Designing a minibinder against the protease Prp

The target is the ribosomal processing cysteine protease Prp from a Clostridiales bacterium, possibly a single domain of it.

Target sequence: MIRVFVQYGQDGLIREFAVKGHAGHGEAGRDIVCAAVSAVAQTAVIGLTDVVGICPKMVQKDGLLHCILPDGMSEREQAMAGTVLRTMFAGLKSIKCGYPNLLSIVEREVD

Starting binder, 69 residues: STTITAYDKNGEKIFSFSFDEDDDDLDEVAASFLKQLREALPNGLDPELFEFALEVFLAVLDRIRRRRR

Computed backbone of the complex, before any changes:
Amino acid sequence: MIRVFVQYGQDGLIREFAVKGHAGHGEAGRDIVCAAVSAVAQTAVIGLTDVVGICPKMVQKDGLLHCILPDGMSEREQAMAGTVLRTMFAGLKSIKCGYPNLLSIVEREVD
Amino acid sequence: STTITAYDKNGEKIFSFSFDEDDDDLDEVAASFLKQLREALPNGLDPELFEFALEVFLAVLDRIRRRRR
Repeated sequence: MIRVFVQYGQDGLIREFAVKGHAGHGEAGRDIVCAAVSAVAQTAVIGLTDVVGICPKMVQKDGLLHCILPDGMSEREQAMAGTVLRTMFAGLKSIKCGYPNLLSIVEREVD
Repeated sequence: STTITAYDKNGEKIFSFSFDEDDDDLDEVAASFLKQLREALPNGLDPELFEFALEVFLAVLDRIRRRRR
């Protein structure tokens, strides 16, 4: 089971996400899905750092990727980061559509 | 306020819980959350998603408590 957490801020922008999975000891199909989820999430982080030019707070260990957007972003940075992370989440939801029993999604909204 | 939402395998909301982050009685909020989460089990909430939603809620509570200091 791959766990996807997404948190929105008061402005409706995604401010934080976490992806954790046990790719583990299943069939090859599970390994492919875990690789796909990892690629989508890591590409989003690369988009934040290399395309938007921001430095999120990151944890990567033990099958966890946890990313929190920094404070003090400009309006332009917030719009670009929002686009990157909404694209990421759309991709993760598309993967869940094809593999509904392999991904669990929990969202938190503020306000 | 804050809202925690969990989605089933069809992408539909299977559980949602809202509370005021400024509520003075977070223990009562936690009791209400757990009661409603447990009530969702017979309505199709998968046990894995139960554990995940609970983990998220507890992490959110911890952040709220830290912010109040």

The site centers on the target's last strand, Ser104 to Asp111, with Met1, Arg3 and Phe5 alongside and Lys96 and Pro100 nearby. The binder's first strand pairs with that strand through backbone hydrogen bonds, while its second helix lies across the sheet. All structures and binding effects here are computed predictions, not measurements.

Each variant is made from, and compared with, the best design so far, called the working design. Edits always name binder residues.

Variant 1. In our computational screen, Glu51Arg with Val60Leu is predicted to weaken binding greatly. On the second helix, Glu51 forms a salt bridge with target Arg3, whereas Arg51 sets one positive charge beside another. Leu60 rests against target Arg108 as valine does, and binder Thr2 trades its hydrogen bonds for packing. Repulsion is the likeliest cause, though the edits are not tested separately.

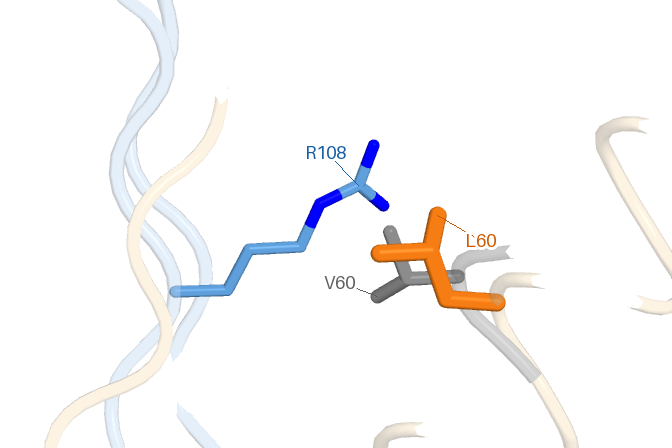
Val60Leu beside target Arg108, with the old side chain in gray, the new one in orange and target residues in blue. Dashes in these pictures mark polar contacts in a single prediction; some don't hold up in repeat predictions, and the text doesn't count them.

Variant 2. If Glu48Gln is introduced, predicted binding stays about the same. Glu48, also on the second helix, packs against target Met1 and pairs with target Arg3. Glutamine keeps the packing but loses the salt bridge, suggesting that a neutral polar group can stand in for this charge. The working design is unchanged.

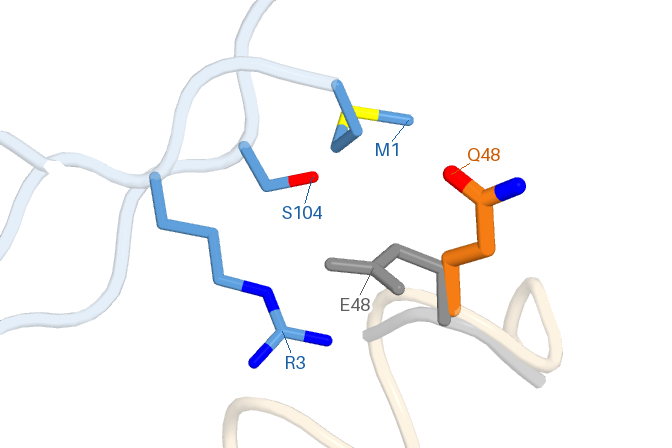
Glu48Gln with target Met1, Arg3 and Ser104.

Variant 3. Glu48Leu pushes predicted binding downward. Like glutamine, leucine keeps the Met1 contact and gives up the Arg3 salt bridge, so the lost charge cannot be the whole explanation. A branched hydrocarbon, unable to hydrogen-bond, probably suits this partly polar spot less well.

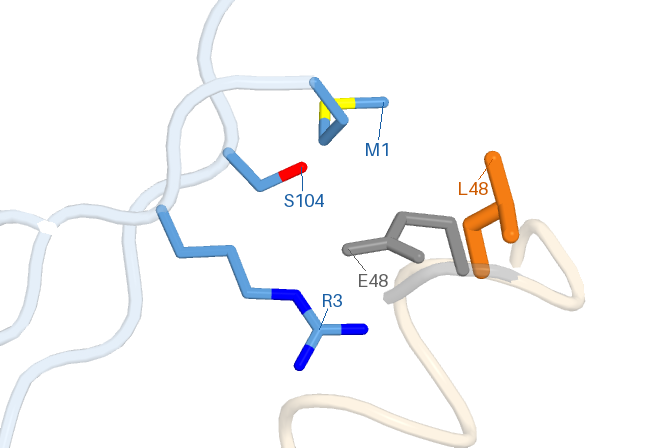
Glu48Leu with target Met1, Arg3 and Ser104.

Variant 4. Thr3Ala with Arg63Tyr is predicted to weaken binding sharply, and no reliable bound structure emerges. In the working design, Thr3 pairs its backbone with target Glu109, while Arg63 on the second helix bonds to target Gln7 and Glu16. Alanine favors strands less than threonine does, and tyrosine cannot form the Glu16 salt bridge. Either could be responsible.

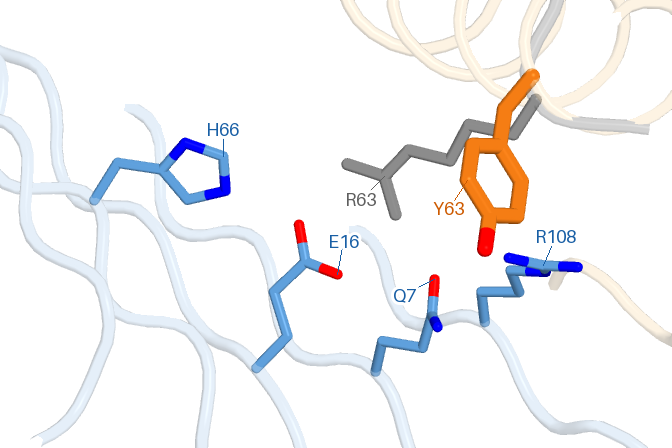
Arg63Tyr, laid onto the earlier design's pose, with target Gln7, Glu16, His66 and Arg108.

Variant 5. If Ala6Met and Tyr7Phe are introduced together, binding is expected to weaken greatly, and the binder's placement becomes uncertain. Both lie in the first strand. Ala6 only grazes target Ile105 and Val106, while Tyr7 packs against Ile105 and Glu107 and hydrogen-bonds to the latter. Phenylalanine lacks tyrosine's hydroxyl, and methionine may crowd a space that fits alanine.

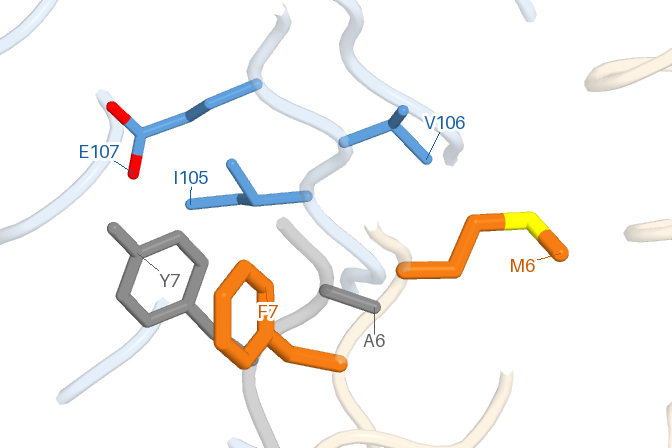
Tyr7Phe and Ala6Met with target Ile105, Val106 and Glu107.

Variant 6. Thr2Phe drives predicted binding far downward, leaving no trustworthy model of the complex. Thr2 hydrogen-bonds to target Arg108 and the backbone of Glu109. Phenylalanine has no hydroxyl to offer, and its ring may be too bulky for this end of the paired strands.

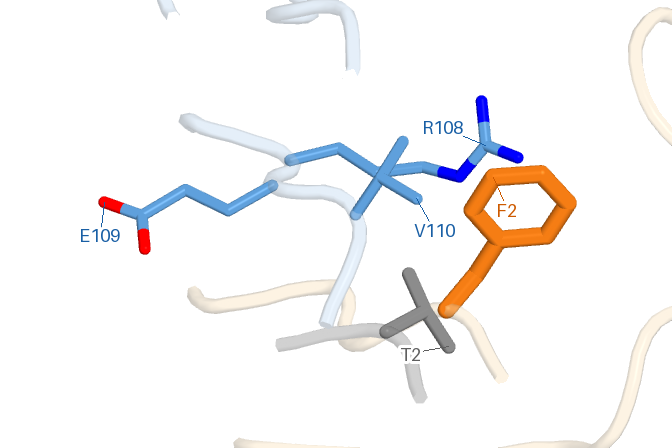
Thr2Phe with target Arg108, Glu109 and Val110.

Variant 7. In our screen, Asp8Asn with Asp62Arg is predicted to weaken binding markedly. Loop position 8 just brushes target Lys96 with either side chain, and helix position 62 makes no lasting target contact, so the contacts do not explain the result. Both edits make the binder more positive, which may be unfavorable near a site rich in arginine and lysine.

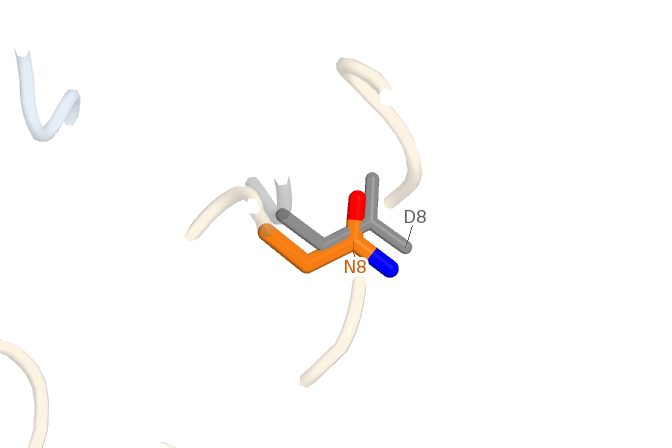
Asp8Asn, with no target residue close enough to be drawn.

Variant 8. If Ser1His, Lys9Arg, Leu49Met and Val56Thr are all introduced, predicted binding falls steeply and no dependable pose is found. In the working design, Ser1 pairs with target Asp111, Lys9 lies against Pro100, Leu49 skims the last strand, and Val56 packs on Phe5 and Val106. Threonine at 56 would bring a hydroxyl to a hydrophobic patch, a plausible cost, but no single edit can be blamed.

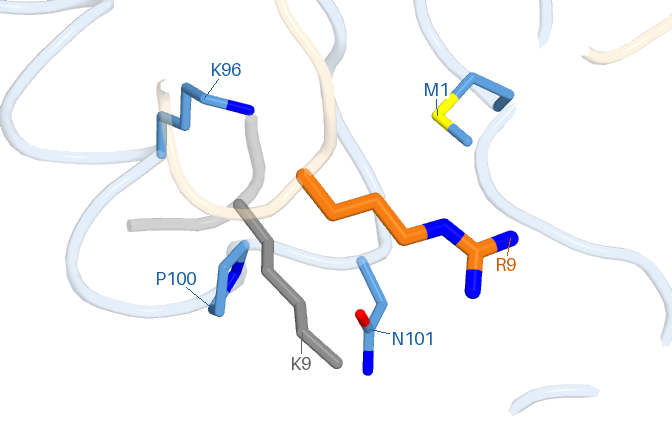
Lys9Arg with target Met1, Lys96, Pro100 and Asn101.

Variant 9. Ser18Thr pushes predicted binding upward and is carried into the working design. Position 18, in the binder's second strand, has no steady contact with the target before or after. Threonine's branched side chain favors strands, so it may stabilize the binder's own sheet, though the contacts offer no evidence for this.

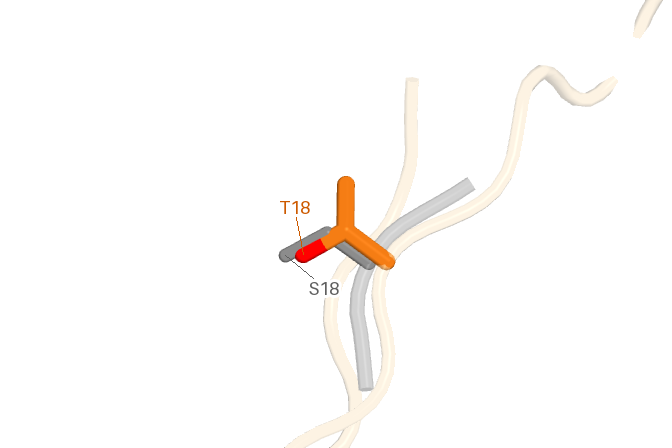
Ser18Thr, with no target residue close enough to be drawn.

Variant 10. Ile4Thr is predicted to weaken binding greatly. Ile4, in the first strand, only lightly touches target Val106 and Glu107, and threonine does likewise while also grazing Arg108. Contacts shift elsewhere: binder Leu49 replaces Phe52 against target Ser104, and binder Glu55 loses its salt bridge with Arg3. Isoleucine's hydrophobic bulk may help hold the binder's strand and helix in position.

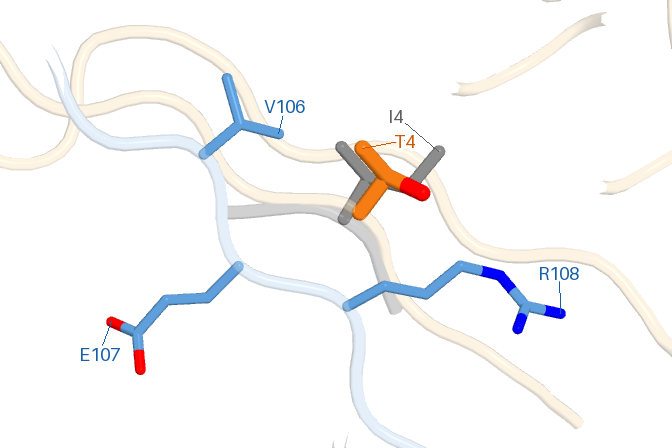
Ile4Thr with target Val106, Glu107 and Arg108.

Variant 11. If Thr3Val, Ile4Leu, Glu21Ala and Phe52Leu are introduced, binding is expected to weaken severely, with no convincing bound arrangement. The first two edits alter the pairing strand, and Glu21Ala removes a loop's salt bridge to target Arg108. Phe52 spreads across target Arg3, Val4, Phe5, Ser104 and Val106, a surface that leucine would probably cover less fully. Their separate effects are unknown.

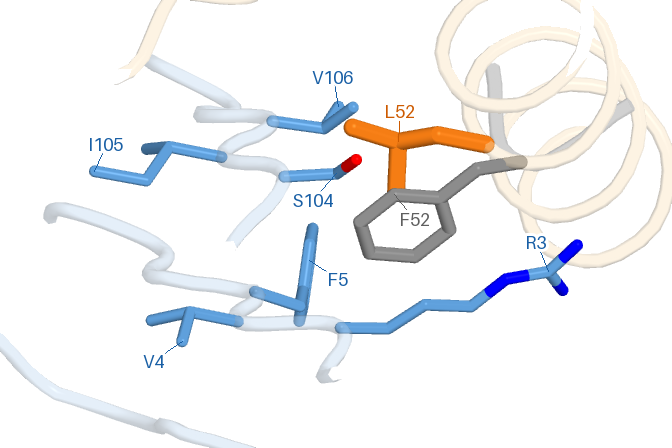
Phe52Leu, laid onto the earlier design's pose, with target Arg3, Val4, Phe5, Ser104, Ile105 and Val106.

Variant 12. Leu49Arg with Val60Met sends predicted binding far downward, and the complex cannot be modelled reliably. Leu49 sits at the edge of target Ser104, Ile105 and Val106, where arginine would add both length and charge. Methionine would put a longer, flexible chain where Val60 meets target Arg108. Either change could disturb how the helix settles.

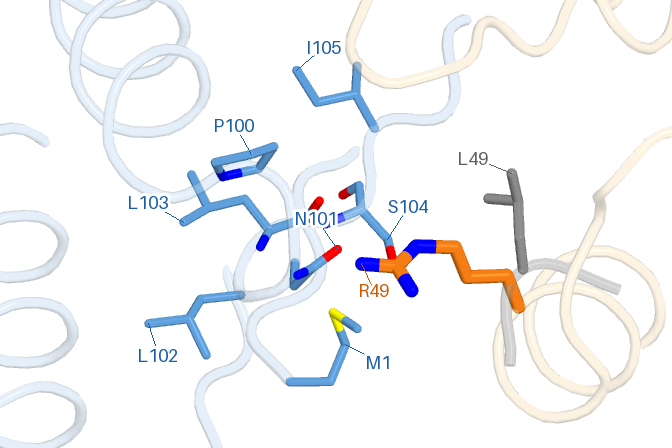
Leu49Arg, laid onto the earlier design's pose, with target Met1 and Pro100 through Ile105.

Variant 13. In our screen, Ser1Val is predicted to weaken binding greatly, leaving the binder's position unresolved. Ser1 pairs its backbone with target Asp111, which valine could in principle also do. A small polar residue may better suit this exposed end beside an acid, but the backbone contact does not explain so large an effect.

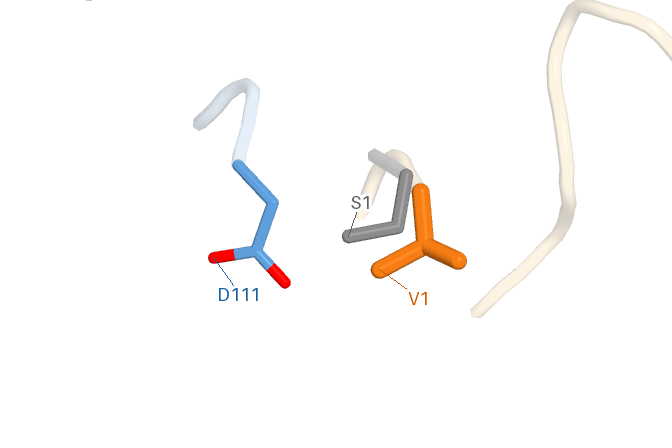
Ser1Val with target Asp111.

Variant 14. If Gly11Asp and Ala59Asp are introduced, predicted binding improves, and both join the working design. Gly11 makes no steady contact from its loop, whereas Asp11 forms a salt bridge with target Lys96. The backbone of binder Asp8 also bonds to Lys96, and binder Glu51 regains its pairing with Arg3. Helix position 59 has no persistent contact before or after. The Lys96 bridge is an appealing explanation, although Asp59 may contribute.

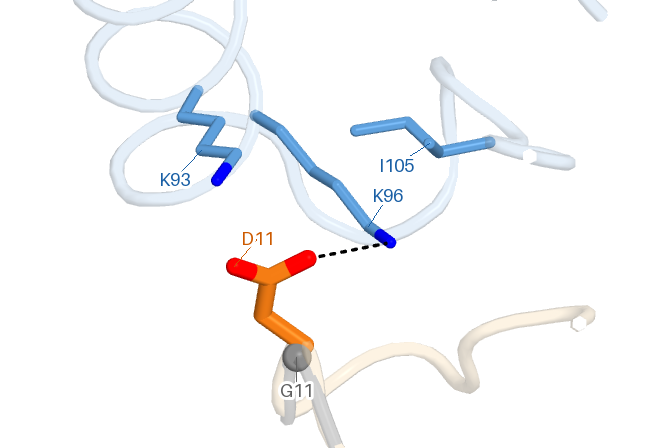
Gly11Asp with target Lys93, Lys96 and Ile105.

Variant 15. Leu49Tyr pushes predicted binding steeply downward, with no credible pose. Leucine makes only glancing contact with target Ser104, Ile105 and Val106, but that need not mean there is room to spare. A rigid ring with a polar tip may crowd the junction of helix and sheet.

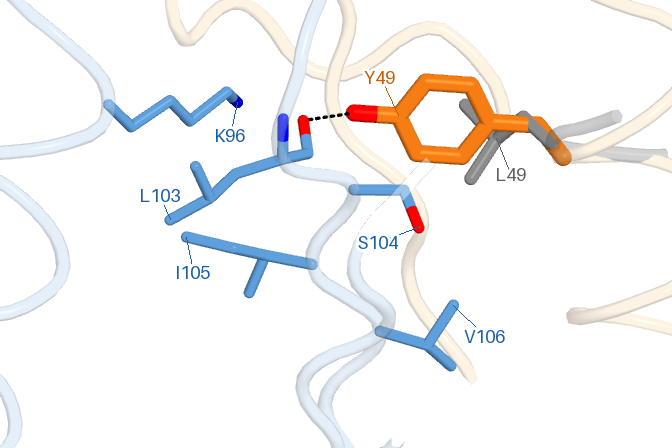
Leu49Tyr with target Lys96 and Leu103 through Val106.

Variant 16. Leu41Arg, Glu48Asp, Glu51Asp and Val60Thr together are predicted to strengthen binding, and all are kept. In the preceding working design, Glu48 only packs against target Met1, whereas the shorter Asp48 also pairs with Arg3 and hydrogen-bonds to Ser104. Asp51 loses glutamate's bridge to Arg3. Thr60 retains valine's packing on target Arg108 and adds a hydrogen bond, while position 41, on the first helix, stays out of steady contact. Binder Thr2 gives up its hydrogen bonds as positions 2 to 4 gain packing. The new polar contacts plausibly help, but the credit belongs to the set.

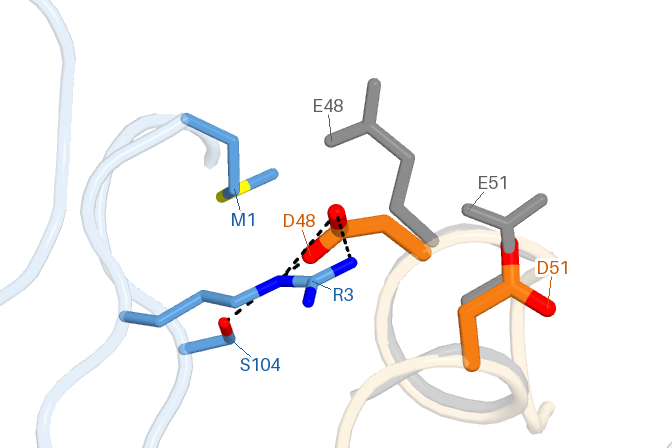
Glu48Asp and Glu51Asp with target Met1, Arg3 and Ser104.

Variant 16 is the best design overall, with a confidently modelled interface and predicted binding far better than the starting design's. It carries Gly11Asp, Ser18Thr, Leu41Arg, Glu48Asp, Glu51Asp, Ala59Asp and Val60Thr. In this complex, Asp59 also forms a salt bridge with target Arg108.

Final binder: STTITAYDKNDEKIFSFTFDEDDDDLDEVAASFLKQLREARPNGLDPDLFDFALEVFLDTLDRIRRRRR

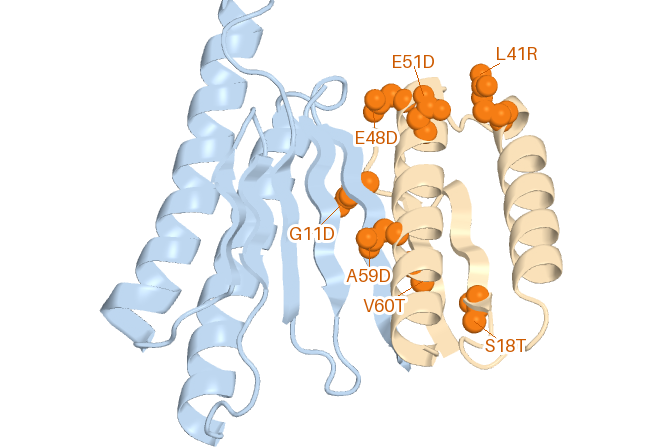
The whole final complex, with the target in pale blue, the binder in pale orange and side chains that differ from the start as orange spheres.

For this target, the predictions favor a binder strand whose positions 1, 3, 5 and 7 pair with target Asp111, Glu109, Glu107 and Ile105. That strand fares best with small polar residues at 1 and 2, isoleucine at 4 and tyrosine at 7. On the helix, the best models keep aromatic Phe52 and hydrophobic Val56 over target Phe5 and Val106, with leucine at 49 beside them.

Around this center, the predictions favor complementary polar groups: binder Asp11 for target Lys96, Asp48 and Glu55 for Arg3, Asp59 and Thr60 for Arg108, and Arg63 for Glu16. Several of these are supported only as parts of combinations. Single edits argue against bulk at 2, valine at 1, threonine at 4, leucine at 48 and tyrosine at 49, while a paired edit suggests keeping positive charge away from target Arg3.